Fitting a nanobody to a bacterial ABM domain

Covering a protein surface pushes water away, which suits greasy side chains but leaves polar groups in need of new partners. The site on this target, a bacterial ABM domain-containing protein, poses both problems, with nonpolar and charged residues mingled across helix, strand and loop.

The target sequence: MYSRNVSFKLKAKSAAEFTKILEGEVIPLLRRQRGFDDAISFIAPERNEAVTISLWNKKEDAETYNQKTYPEILRALSRVIEGTPKVETFEVGNSTSHQIAASAVGC

The starting nanobody: QVQLQESGGGLVQAGGSLRLSCAASGSISSDDIMTWYRQAPGKQREWVATMLVNDVTNYASSVEGRFTLSRDNAKNTVYLQMNSLKPEDTAVYYCNLQRGTAQYWGQGTQVTVSS

Here is the predicted structure of the unmutated complex.
Amino acid sequence: MYSRNVSFKLKAKSAAEFTKILEGEVIPLLRRQRGFDDAISFIAPERNEAVTISLWNKKEDAETYNQKTYPEILRALSRVIEGTPKVETFEVGNSTSHQIAASAVGC
Amino acid sequence: QVQLQESGGGLVQAGGSLRLSCAASGSISSDDIMTWYRQAPGKQREWVATMLVNDVTNYASSVEGRFTLSRDNAKNTVYLQMNSLKPEDTAVYYCNLQRGTAQYWGQGTQVTVSS
Repeated sequence: MYSRNVSFKLKAKSAAEFTKILEGEVIPLLRRQRGFDDAISFIAPERNEAVTISLWNKKEDAETYNQKTYPEILRALSRVIEGTPKVETFEVGNSTSHQIAASAVGC
Repeated sequence: QVQLQESGGGLVQAGGSLRLSCAASGSISSDDIMTWYRQAPGKQREWVATMLVNDVTNYASSVEGRFTLSRDNAKNTVYLQMNSLKPEDTAVYYCNLQRGTAQYWGQGTQVTVSS
């Protein structure tokens, strides 16, 4: 299982609109993606920052999303963000919410 | 690997215009995100403008209406047309390309606006 962690700088006073766009436009697109598992957003309105984490069953699915659909996500968010969001990917090591093969290696 | 080279900076009087170029060492695709930043001495880097999908652009409020992004795919180059320049626009301008998770930066070009 793989994650895409995206860090955003928000335009001033845009945190509420950012959340609205996530719920109304972004999340529906994510739910239709092959291999999409889950997503969570973190909002720091006083710092005009946000982080989204999306979880993917396979690295290939996350890569396809990144090339084919993520530009559409950025377009939907363009009016509430500044600059270029930082994108980082990780292999999921441990999760209390998901059964992860690495976590199944219990001690 | 992508190398970026900014050019077109210089000294200009307030109210004047400059066009900055960001030339890429390879093809720029419609999935690439091209962003201009600027940094004045002793200040933090400031976002200026982003080109997303071919016809989608976004600008900082301080430059909106004065600056325009454009692209020439045949030359693998993105342009920043800067009109009605102000002394506050004085900075080193950097080009950034984001391709997937990778980011590439140019070395910067100096823009100086005299009053």

Numbering is sequential along each chain, with no antibody scheme. Nothing here is measured: the structures are predicted, and every effect on binding is judged from the computed interface. Each design adds swaps to the best so far, called the baseline.

What does D31T/N58E do to the starting nanobody, whose docking is too uncertain to assign contacts to Asp31 in CDR1 or Asn58 in CDR2?

Result: It ranks worse. The docking stays uncertain, so there are no contacts to explain why.

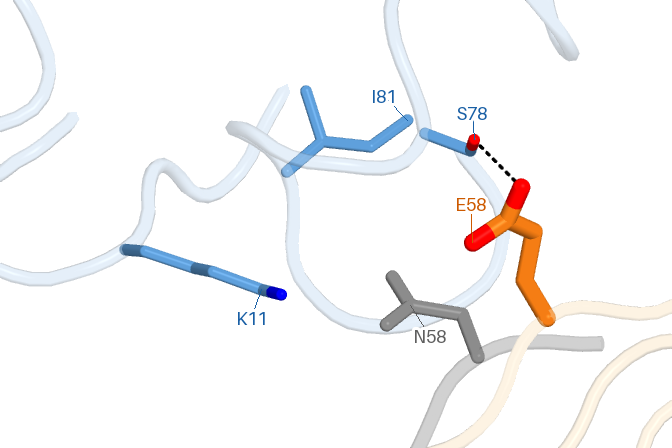
N58E near target Lys11, Ser78 and Ile81, with the old side chain gray, the new one orange and target residues blue. Throughout, dashed lines are the polar contacts of just the one model drawn; the discussion ignores those that don't recur across predictions.

What about N54P, at another CDR2 position with no assignable contacts?

Result: This design is expected to be a stronger binder and becomes the baseline. Pro54 makes no consistent contact with the target, so it may act by restricting the loop's backbone.

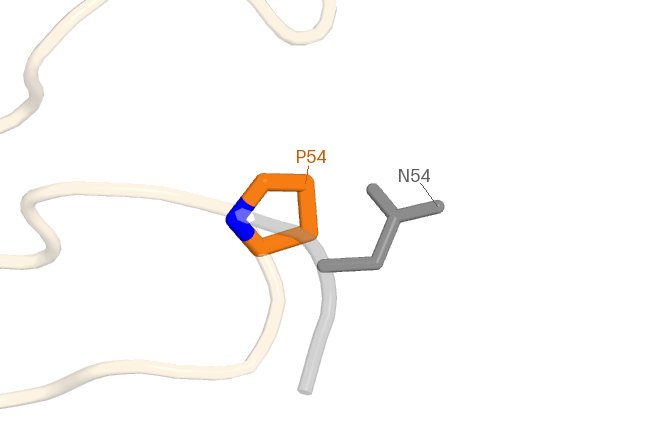
N54P, with no target residue close enough to draw.

Binder Leu52 now rests against target Ser78 and Ile81. How does L52V fare?

Result: The swap is predicted to be harmful, and the complex can no longer be placed reliably. Valine, one carbon shorter, may lack the reach.

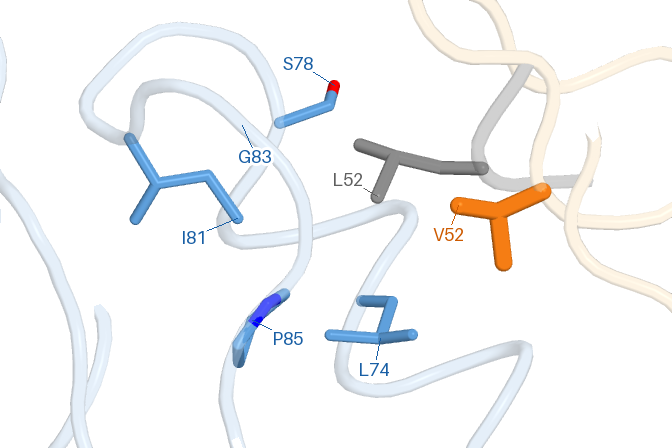
L52V beside target Leu74, Ser78 and Ile81.

Binder Thr50 grazes target Gly83 and Thr84, while Val53 lies against target Pro71. What happens with T50L/V53Y?

Result: The design ranks worse and has no dependable binding position. Both side chains grow, so either could crowd the interface.

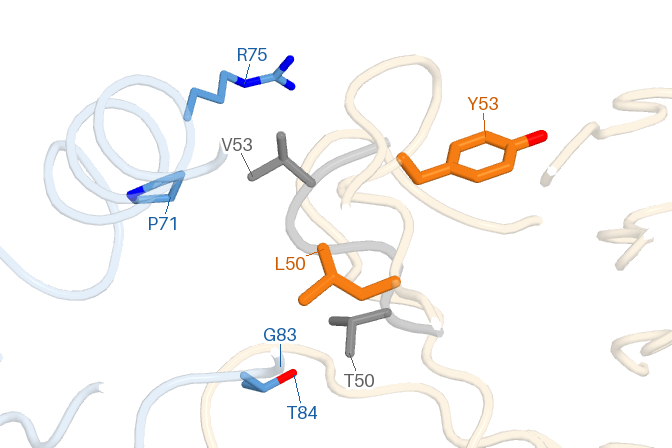
T50L/V53Y with target Pro71, Arg75, Gly83 and Thr84.

Binder Thr35 hydrogen-bonds to target Thr84, and Thr101 in CDR3 touches target Val87. What comes of T35D/T101V?

Result: A weaker binder is expected, with uncertain docking. Burying aspartate's charge could be costly, though the valine may also contribute.

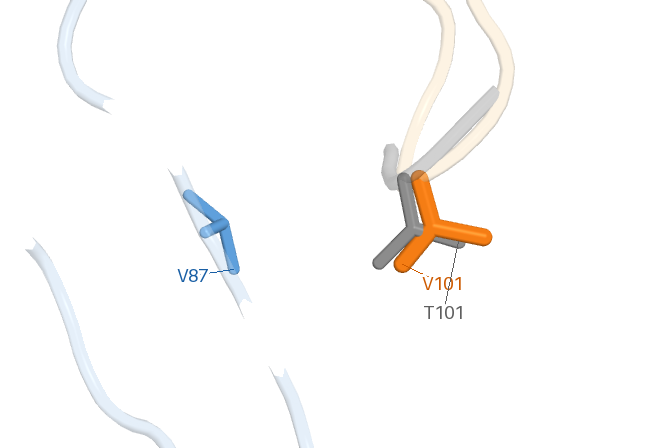
T101V laid onto the earlier design's pose, beside target Val87.

Binder Asn58 hydrogen-bonds to target Lys11 and the Ile81 backbone, while Thr50 only skims target Gly83 and Thr84. How does T50S/N58H compare?

Result: It ranks far better, and both swaps carry forward. Ser50 hydrogen-bonds to target Thr84. His58 lies along the target's Ile81, Glu82 and Gly83, hydrogen-bonding to the backbone of Ile81 and Gly83. Losing a methyl group may let the serine aim its hydroxyl, and histidine combines a flat packing face with polar nitrogens. Neither swap can be credited alone.

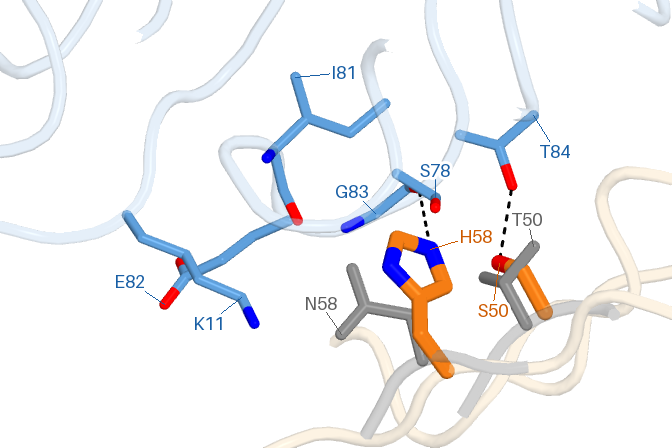
T50S/N58H with target Ile81, Glu82, Gly83 and Thr84.

What follows from S50H/Q103I, which replaces the serine bonded to target Thr84 and a CDR3 glutamine that brushes target Lys86?

Result: The pair is predicted to be very harmful. No reliable complex emerges, perhaps because a ring is too bulky at position 50.

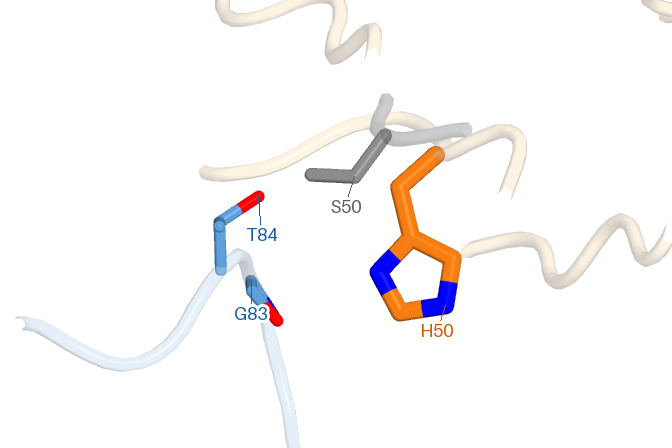
S50H beside target Gly83 and Thr84.

Binder Val53 touches target Pro71, and Gly100 just reaches target Asn66 and Val87. What does V53T/G100W change?

Result: It is expected to be a stronger binder and becomes the baseline. Thr53 keeps the Pro71 contact, while Trp100 spreads across target Arg4, Ala62, Glu63, Asn66, Val87 and Thr89. Its broad ring plausibly fills space between helix and strand, although the two swaps are never tested apart.

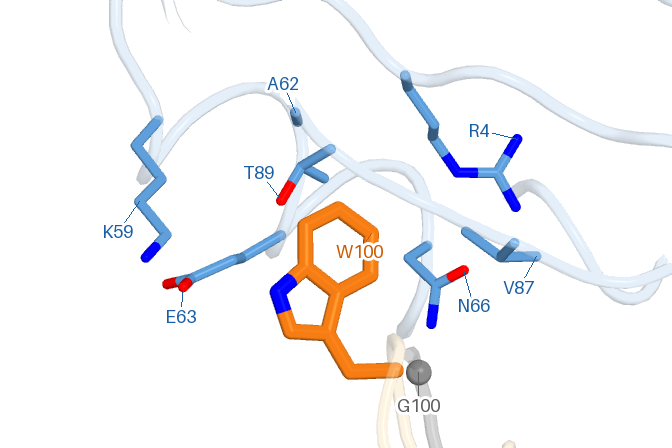
G100W among target Arg4, Ala62, Glu63, Asn66, Val87 and Thr89.

Binder Leu52 now sits on target Leu74 and Ser78, and Gln98 hydrogen-bonds to the backbone of target Pro85. Where does L52Y/Q98N land?

Result: It ranks worse. Tyr52 adds contacts with target Ile81 and Gly83, including a backbone hydrogen bond, but the shorter Asn98 touches target Thr84 instead of bonding to Pro85. Binder Ser50 and His58 lose their bonds to Thr84 and Ile81, respectively. New bonds from binder Tyr37 to the Thr84 backbone and from His58 to Ser78 apparently do not compensate.

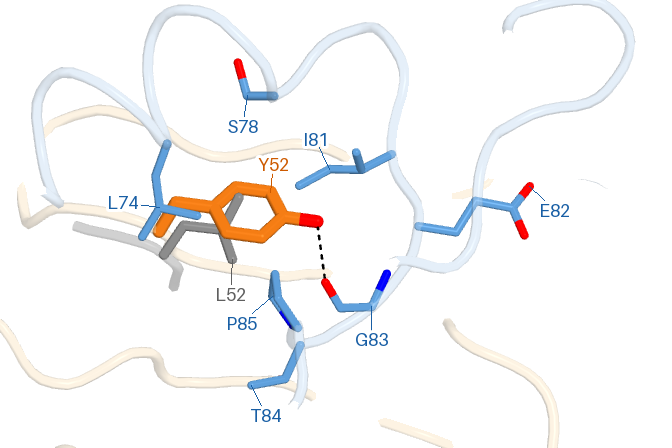
L52Y with target Leu74, Ser78, Ile81 and Gly83.

Binder Ile33 contacts target Leu74 and Thr84, and Val56 leans on target Arg75. What is the effect of I33L/V56A?

Result: A much weaker binder is expected. Both new residues keep the same partners, so the contacts do not explain the drop.

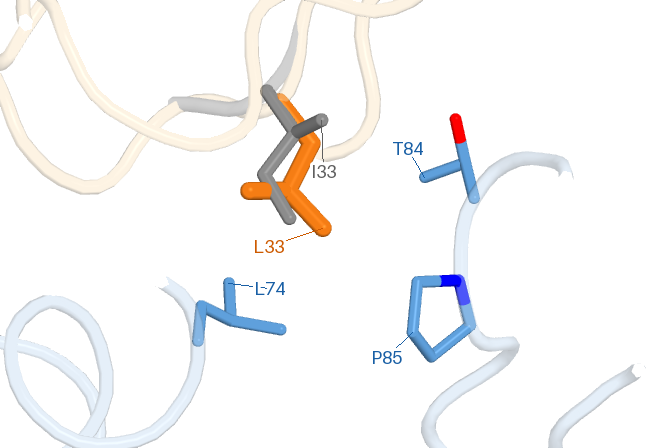
I33L with target Leu74, Thr84 and Pro85.

What about H58W, at the histidine that lines the target loop from Ile81 to Gly83 and bonds to its backbone?

Result: This design ranks far worse. Trp58 keeps the Gly83 bond but loses the one to Ile81, and its packing shifts toward target Leu74 and Ser78. Binder Thr53 and Thr101 lose touch with target Pro71 and Thr89, suggesting that the larger ring displaces the nanobody.

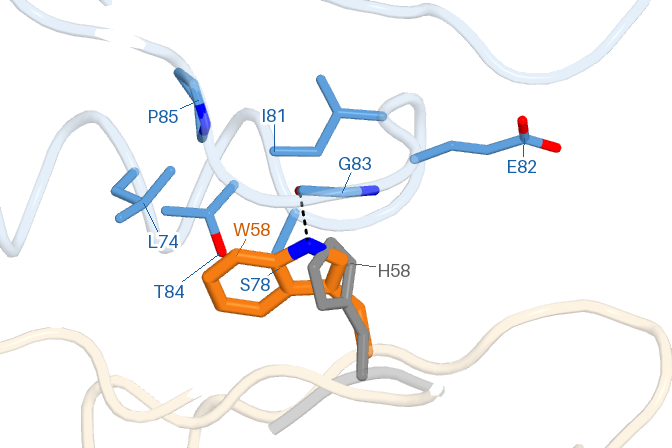
H58W with target Leu74, Ser78, Ile81, Glu82 and Gly83.

Binder Asp55 forms a salt bridge with target Arg75, and Leu52 covers target Leu74 and Ser78. How does L52Q/D55V do?

Result: It is predicted to be very harmful, leaving the docking unresolved. Valine cannot pair with arginine's charge, and polar glutamine is a poor match for leucine. Either could be responsible.

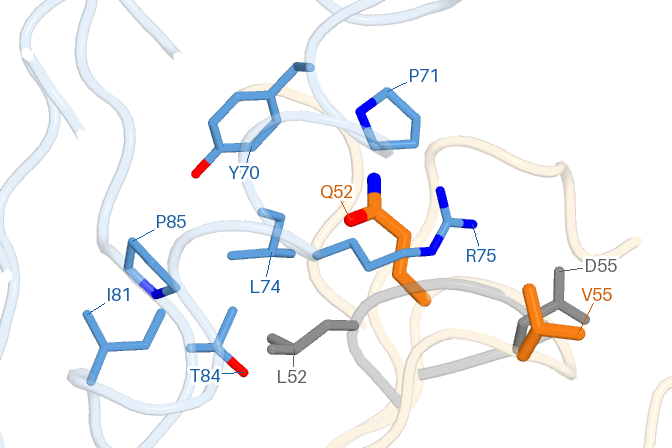
L52Q/D55V near target Pro71, Leu74 and Arg75.

What does S50D/T53K do, putting charges where the binder bonds to target Thr84 and touches target Pro71?

Result: The design ranks far worse and finds no convincing fit. One or both charges may be stripped of water without gaining a partner.

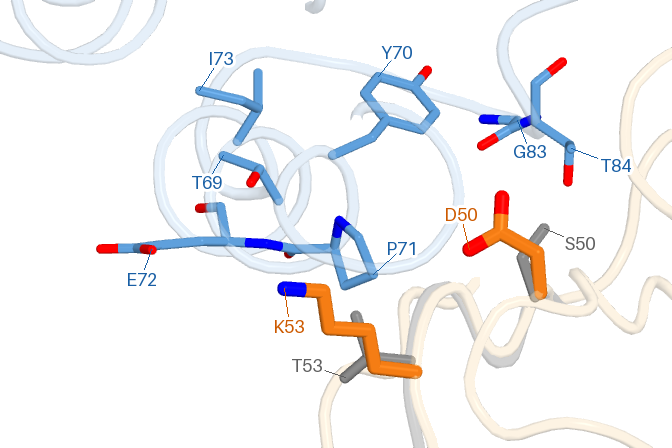
S50D/T53K laid onto the earlier design's pose, near target Pro71, Glu72, Gly83 and Thr84.

And S50K/L52G, which replaces the same serine at target Thr84 along with the leucine on target Leu74 and Ser78?

Result: It is expected to be a far weaker binder, and its placement is unclear. Lysine is probably too long for the spot, and glycine leaves no side chain to pack.

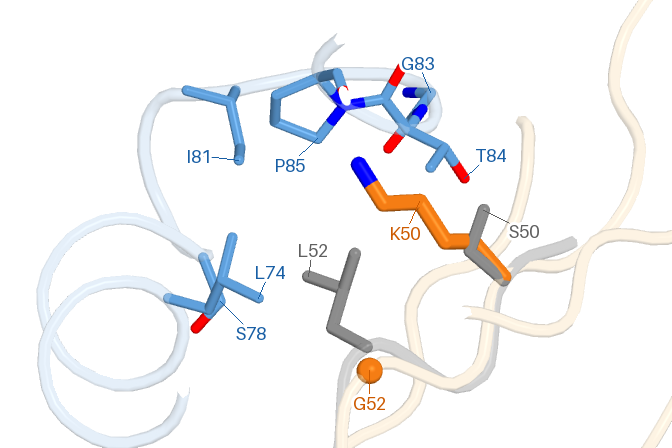
S50K/L52G laid onto the earlier design's pose, near target Leu74, Ser78, Gly83 and Thr84.

How does L52V behave in the current baseline, where the leucine meets target Leu74 and Ser78?

Result: It ranks far worse. Val52 holds Leu74 but loses Ser78. Binder His58 trades target Gly83 for Ser78, and Trp100 loses target Val87, so shortening this one side chain seems to unsettle the wider interface.

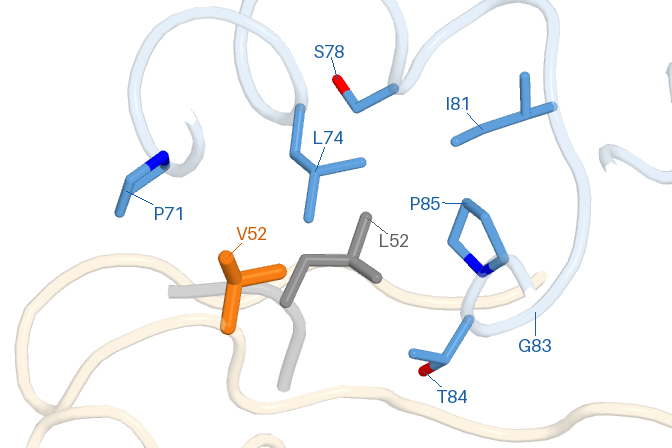
L52V with target Leu74, Ser78, Ile81 and Gly83.

Binder Asp31 lies against target Gln67. What happens when D31N removes its charge?

Result: The swap is predicted to be harmless but brings no clear gain, so the baseline stays. Asn31 still touches Gln67, although Trp100 loses target Val87. The charge appears dispensable.

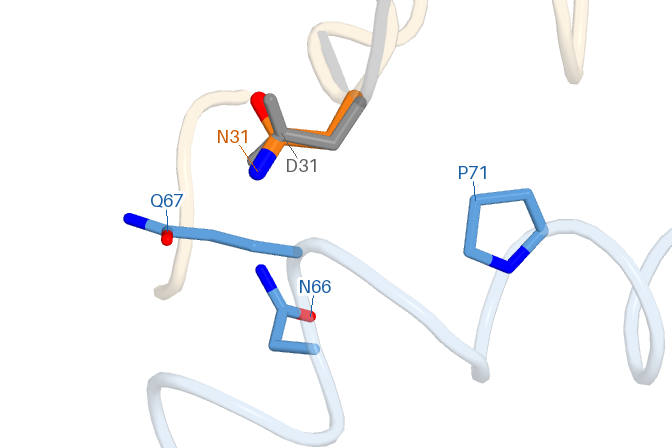
D31N near target Asn66, Gln67 and Pro71.

What does T35S do to the binder threonine that hydrogen-bonds to target Thr84?

Result: The design ranks worse. Ser35 keeps the bond, but binder Thr101 loses target Thr89. Threonine's methyl group may help hold the local shape.

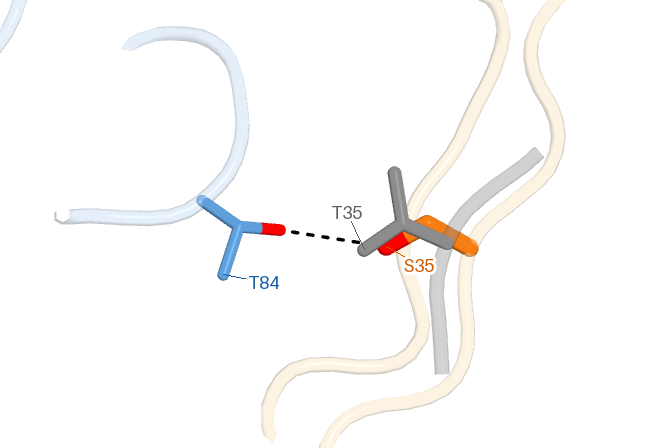
T35S beside target Thr84.

The best design overall carries T50S/V53T/N54P/N58H/G100W. It ranks far better than the start, and its interface is predicted with confidence.

Its sequence: QVQLQESGGGLVQAGGSLRLSCAASGSISSDDIMTWYRQAPGKQREWVASMLTPDVTHYASSVEGRFTLSRDNAKNTVYLQMNSLKPEDTAVYYCNLQRWTAQYWGQGTQVTVSS

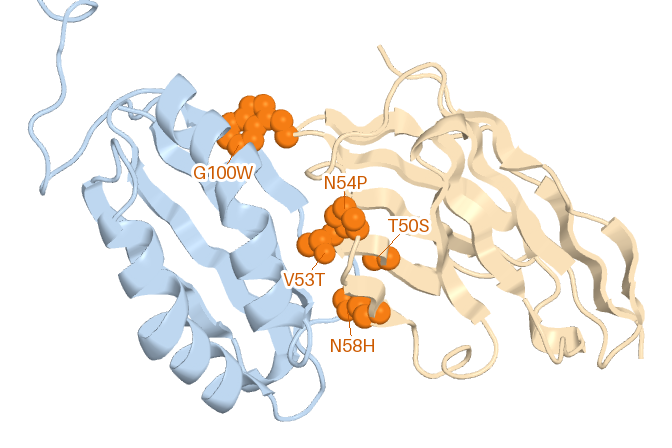
The final complex, with the target pale blue, the binder pale orange and side chains that differ from the start as orange spheres.

Along the target loop from Ile81 to Pro85, the predictions favor uncharged hydrogen-bonding side chains of closely matched size. On the binder, that means His58 and Gln98 facing the loop's backbone, and Thr35 and Ser50 facing target Thr84. Against the neighboring helix, they favor Leu52 and Ile33 on target Leu74, a compact residue at 53 on target Pro71, and acidic Asp55 with Val56 at target Arg75. They also favor proline at binder position 54 and, in CDR3, a broad Trp100 spanning helix and strand, with Thr101 along target Val87 to Thr89.

The clearest things to avoid, each predicted to be harmful alone, are valine at binder position 52, tryptophan at 58 and serine at 35. Bulky or charged residues at 50 and 53, and loss of the Asp55 salt bridge, also look unfavorable, though that evidence comes only from paired swaps.